The target is a GntR family transcriptional regulator from Actinomycetes.

Target sequence: MADHVRRQVAEGSLAPGARLAPERELCLHLGVSRVTLRRALGRLVEEGVLTASHGRGWYVGTAAKTDWPNSLESFSETAARKGLAPASRVLRADVHPATLDEADLLMVAAGAPLFHLERVRLLDGGTVGLDYTRVPLAVAPGLPDADFAARSLFEVLTEAGREPSRADTTIEAGPADARVAGLLEVETGAPLLVMTEIVVDAADRRLFHSRLHYRGDRYRLRTSFARGAGGGPRPDQSAGPTGSQTPDFIER

Starting minibinder sequence: GLREERRRLLVQLRAAIREDRRVARAAIRRGDKDPRLSRQLDRTVMRLIEIAIRLDIVEDAIARQ

Modelled complex:
């Protein structure tokens, strides 16, 4: 082990967000090539142990480890990682036949039964967001019997053998309309982070669609981008300098 | 052999990642108020780097066979 790196680590200098020694020093002291070092550190970025900052080096991770491709977390999992008390108030939990648009969205037959779940999500007793989810009943027939004020949808799906694996997410800013404002205890027009997700299992079969309205003053989505093929962001990705998406709650 | 060593390193890596996650979560929750957690994080991160380097070297050697 390189003496410089060993001294930095052994003396308790590292904390979440702390910067590692520069690559050149690490290579010299560890006796490895730059290629070997970058591959090794990239594996640790995939595991959430480290983060990479473009051109600025390697840093100890500041969030709960986010597995590639396992960065997808339930609301309850995110809250637990942050040491916050999650709660939900169920507004809707019923079954209706899929409309044509819903059938196309979820790749099911028109008229297939869909479970509709709408919840106000709370942290430490304060509202954070509104979560509207539609799940084909065939994915987990027991959905109508579950208590979603207390239970995570991810848990119910995993117990049914249909574990969520990846989400394709669209994120937009939007103003709170009167209904959402009332539910979230904000002013009409307040800024929201509006997220629309299609969640799939490991076989890319569609599990559910969600539309989420999060308070812009209480919720932040953090990610890192790296230049890759096409030069664009890659959702639900990790490994090396590429970003992972980790929800973060804003405290005042 | 190399493949057996790779298998052992993967087991070590998974165990070290679990420990690092536990220490990192505690350190994040406390905002670095506990110097023992900082020293634990130093140790878990260094161990992970060493295992990851050895794993890359072994995997590279297997690929060259």
């Amino acid at each position: 082990m390189a003496d410089h790196v060993r001294r930095q680590v052994a003396e308790g200098s590292l904390a979440p967000g702390a910067r590692l020694a520069p690559e050149r020093e690490l290579c010299l002291h560890l006796g490895v090539s730059r290629v070997t070092l970058r591959r090794a550190l990239g594996r640790l970025v995939e595991e959430g142990v480290l983060t990479a900052s473009h051109g600025r080096g390697w840093y100890v991770g500041t969030a709960a480890k986010t597995d590639w491709p396992n960065s997808l977390e339930s609301f309850s999992e995110t809250a637990a990682r942050k040491g916050l008390a999650p709660a939900s108030r169920v507004l809707r939990a019923d079954v209706h036949p899929a409309t044509l648009d819903e059938a196309d969205l979820l790749m099911v037959a028109a008229g297939a039964p869909l479970f509709h779940l709408e919840r106000v999500r709370l942290l430490d007793g304060g509202t954070v967001g509104l979560d509207y989810t539609r799940v084909p009943l065939a994915v987990a027939p027991g959905l109508p019997d579950a208590d979603f004020a207390a239970r995570s949808l991810f848990e119910v799906l995993t117990e049914a053998g249909r574990e969520p694996s990846r989400a394709d997410t669209t994120i937009e800013a939007g103003p709170a309309d009167a209904r959402v404002a009332g539910l979230l205890e904000v002013e009409t027009g307040a800024p929201l982070l509006v997220m629309t997700e299609i969640v799939v299992d490991a076989a890319d079969r569609r599990l559910f669609h969600s539309r989420l309205h999060y308070r812009g003053d209480r919720y932040r989505l953090r990610t890192s981008f790296a230049r890759g093929a096409g030069g664009g962001p890659r959702p639900d990705q990790s490994a090396g300098p590429t970003g992972s998406q980790t929800p973060d709650f804003i405290e005042r | 052999g190399l493949r057996e060593e790779r298998r052992r390193l993967l087991v070590q890596l998974r165990a070290a990642i679990r420990e690092d996650r536990r220490v990192a979560r505690a350190a994040i929750r406390r905002g670095d108020k506990d110097p023992r957690l900082s020293r634990q994080l130093d140790r878990t991160v260094m161990r992970l780097i060493e295992i990851a380097i050895r794993l890359d070297i072994v995997e590279d050697a297997i690929a060259r066979q």

Every structure and every shift in binding described here is a computer prediction, with no laboratory measurement behind it.

What does I28K + L55V do to the starting design, whose I28 rests against target P16 and T62 and whose L55 lies along target R43? Predicted affinity falls, and the starting design remains the incumbent. The variant has no reliable modelled placement. Both changes plausibly give up nonpolar contact, but their effects cannot be separated.

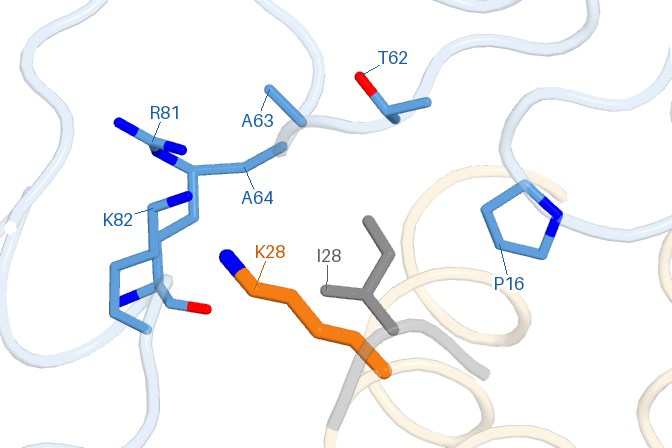
I28K overlaid on the earlier pose near target P16 and T62, with the old side chain gray, the new one orange and target residues blue. Only one of the repeated predictions is pictured each time, with dashes for its possible hydrogen bonds; the text counts only contacts that most of the models share.

Binder I49 touches target L41 and L44, and binder A52 touches target A40 and L44, so how does I49L + A52E fare? This variant is expected to be a far weaker binder. Its position on the target is uncertain. Burying a charged glutamate against a nonpolar helix is a likely cost, though the reshaped side chain at 49 may also matter.

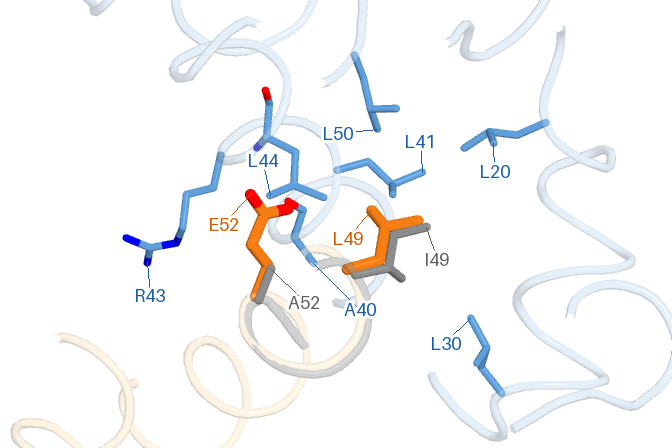
I49L + A52E overlaid on the earlier pose near target A40, L41 and L44.

What about V45Y, at a valine that meets target L14? Predicted affinity falls steeply. No trustworthy pose emerges, so it is only an inference that tyrosine is too bulky for this spot.

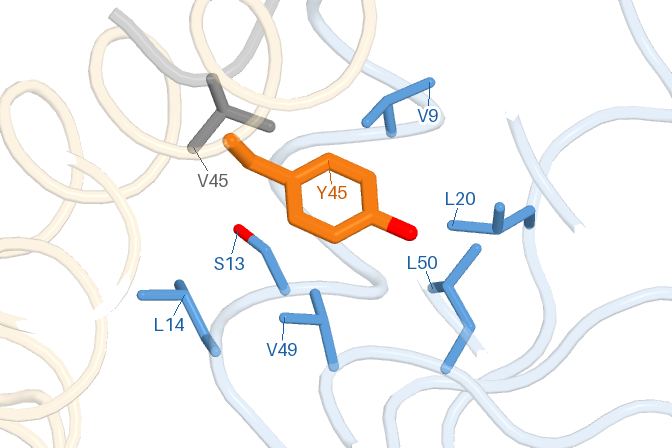
V45Y among target V9, L14, L20 and V49.

How does I28W compare with the isoleucine beside target P16 and T62? The result is expected to be a weaker binder. The pose shifts, and the tryptophan finds no lasting partner. Binder V45 reaches target V60, but binder S38 loses its hydrogen bond to the backbone of target L14. The large ring probably fits poorly where isoleucine sat.

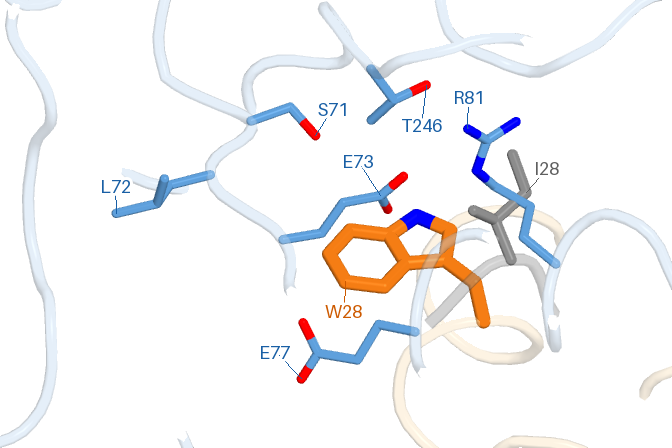
I28W near target L72, E73 and E77, with the old binder overlaid on the new pose.

What follows from R8E + I53V, when binder R8 has no stable target contact and I53 touches target L30, V32 and A40? Predicted affinity rises, making this the new incumbent. E8 also stays free of the target, while V53 keeps V32 and A40 but leaves L30. Binder R39 now meets target G12, and binder M46 meets target L26. The smaller valine may let the helix settle better, although the charge reversal could contribute too.

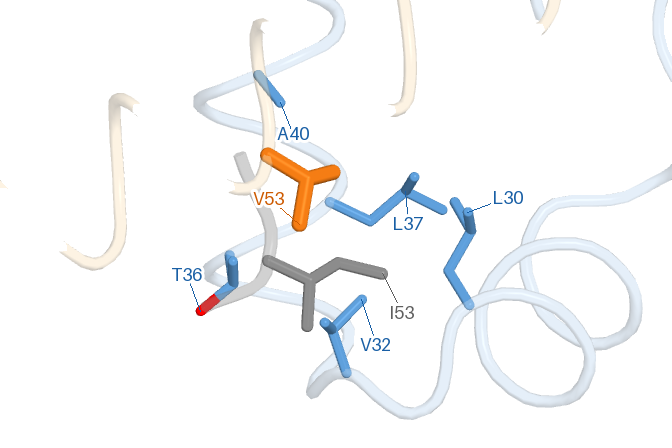
I53V beside target L30, V32 and A40.

Binder D20 only grazes target V49, so what comes of D20F? The variant is expected to be a stronger binder, and the change is carried forward. The phenylalanine lies against target V49 and V60. These nonpolar side chains probably suit an aromatic ring better than a carboxylate, which prefers water.

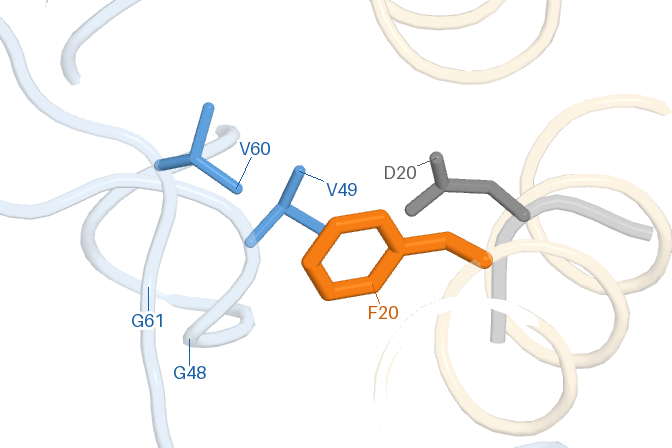
D20F beside target V49 and V60.

Binder R25 touches target D124 and G125 and hydrogen-bonds to the D124 backbone. What is the effect of R25N? Predicted affinity holds about level, and the incumbent stays. The asparagine merely brushes target A63, and binder R21 loses contact with target A64, suggesting that these interactions add little.

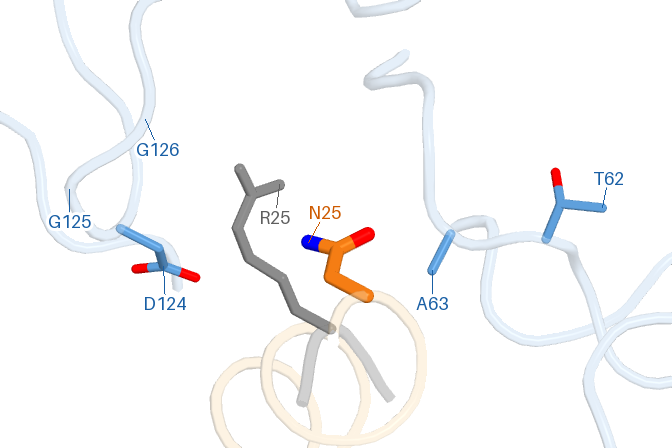
R25N near target A63, D124 and G125.

What happens with D42S, given that the aspartate touches target V9, G12 and L14 and hydrogen-bonds to the backbone of G12, S13 and L14? Predicted affinity rises, and S42 joins the incumbent. Serine keeps the same neighbours and the bonds to S13 and L14, while binder D56 gains contact with target T36. A small neutral hydroxyl probably satisfies this loop without the cost of partly burying a charge.

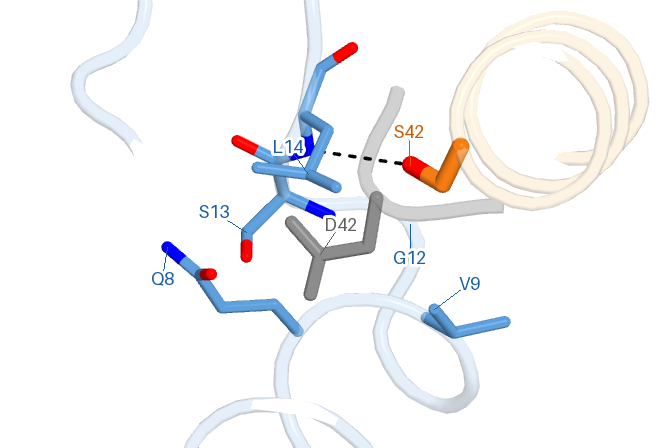
D42S beside target V9, G12, S13 and L14.

Where does R43E + A52L lead, with binder R43 skimming target V9 and binder A52 facing target A40 and L44? It is expected to give a much weaker binder. E43 has no steady partner, and L52 adds target R43 to its contacts. Other contacts appear along the helix, but binder V45, I49 and V53 lose target V60, L44 and A40, respectively. Leucine may wedge the helices out of their close fit, though this round does not isolate it.

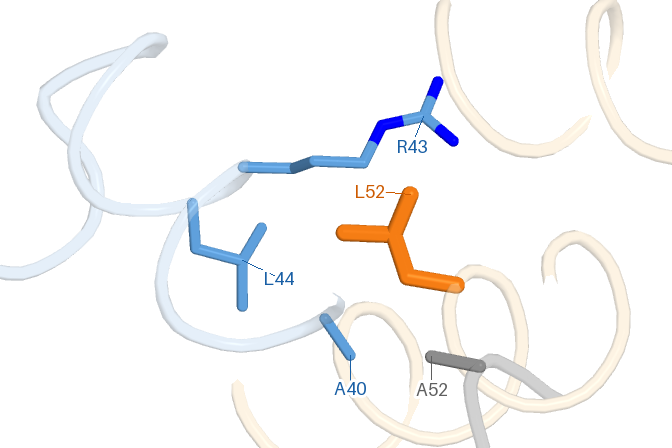
A52L against target A40, R43 and L44.

Binder D56 touches target T36 and forms a salt bridge with target R39. What does the extra length of D56E bring? Predicted affinity is about unchanged, so the aspartate stays. Glutamate lies against target R39 and A40 and pairs with target R43 instead, apparently an even trade.

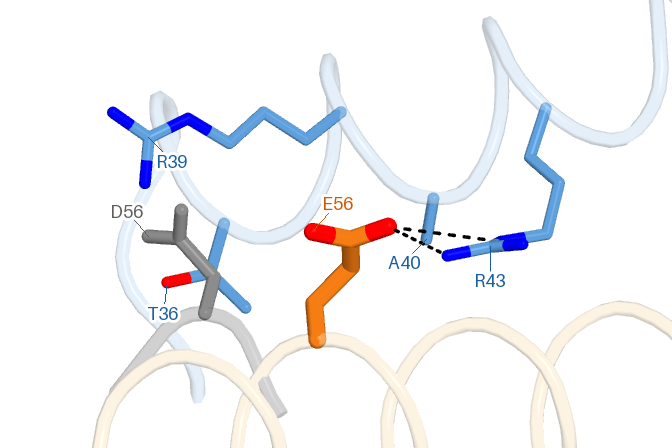
D56E among target T36, R39, A40 and R43.

How does the design respond to L13V, at a leucine in faint contact with target R43 and L44? Predicted affinity hardly moves, and the incumbent stands. Valine makes no persistent contact with the target, but there was probably little to lose.

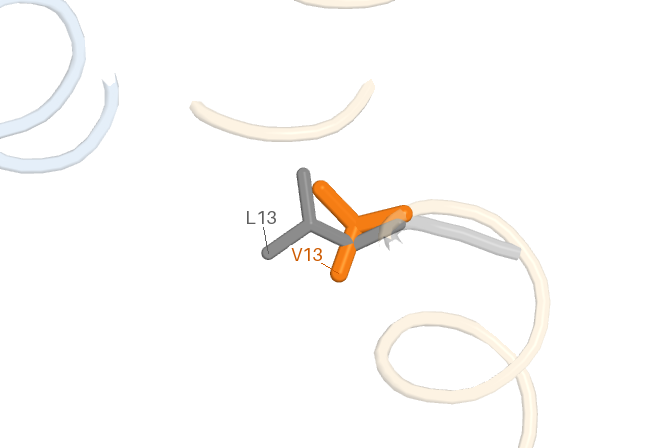
L13V with the old binder overlaid on the new pose and no target residue close enough to draw.

What does D56T do at the aspartate that touches target T36 and pairs with target R39? The variant is expected to bind about as well, and is not adopted. Threonine still touches both residues but forms no salt bridge. That bridge seems to be worth little, perhaps because water competes for the charges.

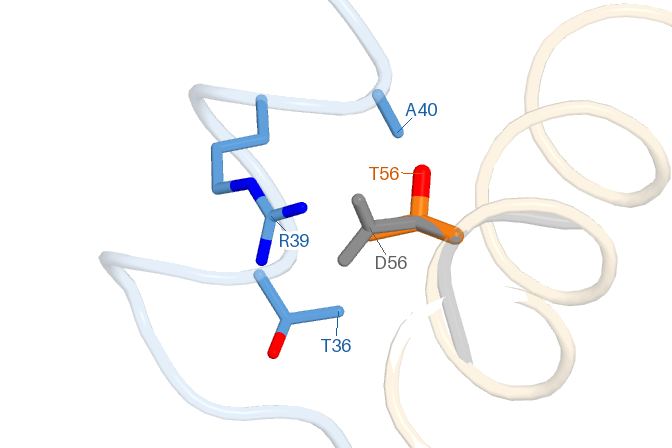
D56T near target T36, R39 and A40, with the old binder overlaid on the new pose.

And A27I, which enlarges a side chain resting on target P16? Predicted affinity stays much the same, leaving A27 in place. Isoleucine touches the same proline and nothing new, so its extra bulk appears to go unused.

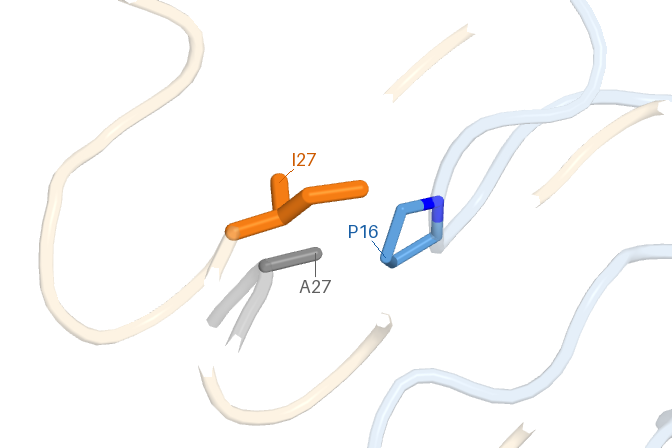
A27I beside target P16.

Binder I17 lies against target E47, while binder T44 has no regular partner. How does I17V + T44I turn out? There is no clear difference in predicted affinity, and neither change is kept. V17 still reaches E47 and I44 stays off the target, which fits a largely undisturbed interface.

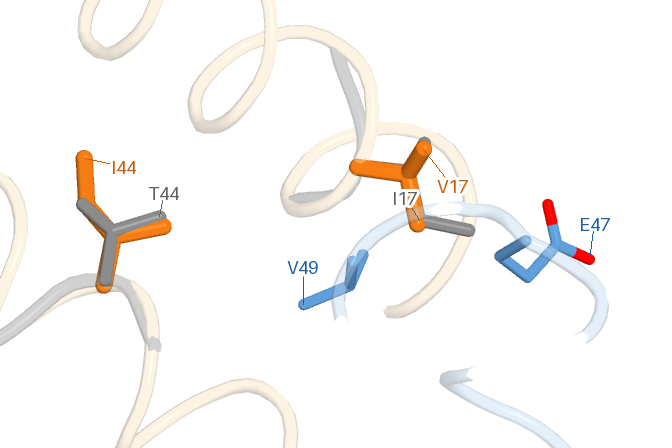
I17V + T44I with target E47 and V49, the old binder overlaid on the new pose.

What results from I49Y + V53T, where binder I49 meets target L41 and L44 and binder V53 meets target V32 and A40? Predicted affinity falls sharply. Tyrosine keeps its predecessor's partners and adds target L20, L26 and L30, threonine keeps those of valine, and binder V45 loses target V60. Touching more residues need not mean fitting better: the ring may crowd the site, and either new hydroxyl could be costly in nonpolar surroundings.

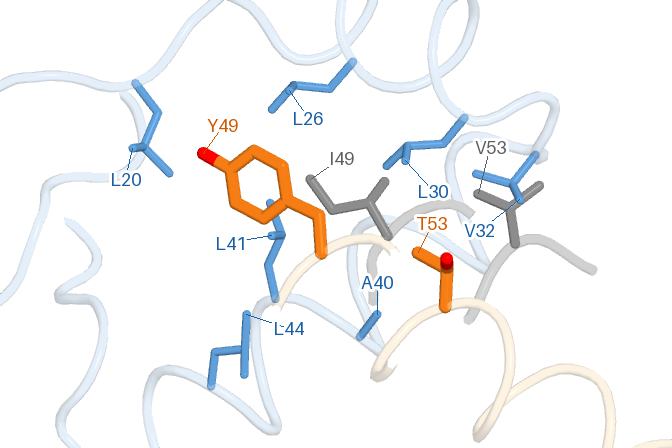
I49Y + V53T among target L20, L26, L30, V32, A40, L41 and L44.

What does R64A do, at a binder residue with no sustained target contact? Predicted affinity is essentially steady, and the incumbent is retained. Alanine makes no contact either, as might be expected near the end of the chain.

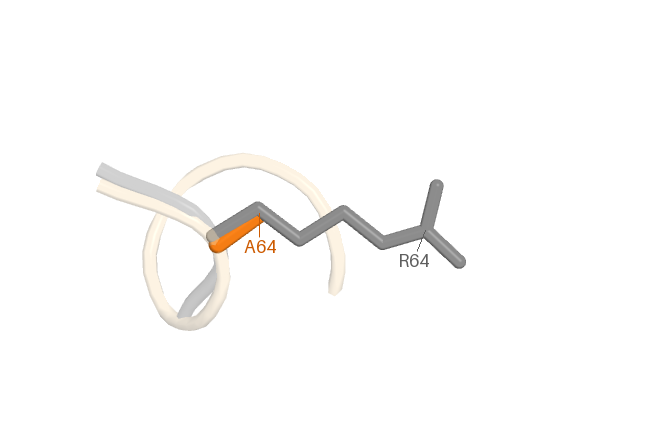
R64A with the old binder overlaid on the new pose and no target residue near enough to show.

The best design overall carries R8E + D20F + D42S + I53V. It is expected to be a far stronger binder than the start, and its interface is modelled with confidence.

Final sequence: GLREERRELLVQLRAAIREFRRVARAAIRRGDKDPRLSRQLSRTVMRLIEIAVRLDIVEDAIARQ

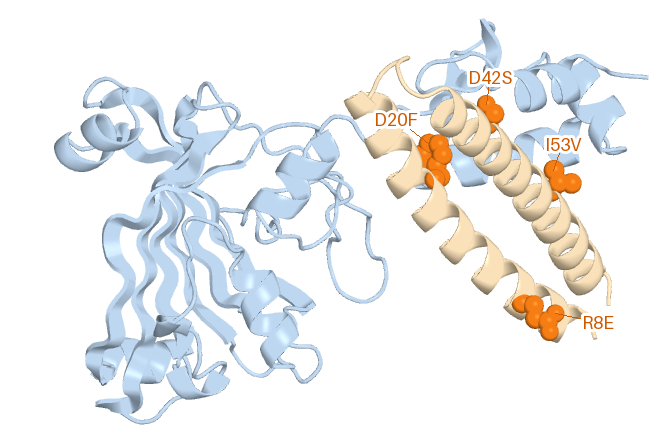
The final complex, with the target pale blue, the binder pale orange and side chains that differ from the start as orange spheres.

The predictions favor a closely fitting nonpolar face on the binder's second helix. L41, V45 and M46 cover target V5, V9, L14, A15, P16 and V60, while L48, I49, A52 and V53 cover target V32, A40, L41, L44 and V49. They also favor a small neutral hydrogen-bonding residue at binder position 42, facing the backbone of target S13 and L14. On the first helix, they prefer phenylalanine at 20, against target V49 and V60, and isoleucine at 28, against target P16 and T62.

Binder D56 and E59 pair with target R39 and R43, though the charge at 56 appears dispensable, and binder positions 13, 17, 25, 27, 44 and 64 tolerate the changes tried. The predictions argue against large aromatic rings at 28 and 45. With less certainty, because those changes came in pairs, they also argue against bulk or charge at 52 and against bulky or polar replacements for I49 and V53.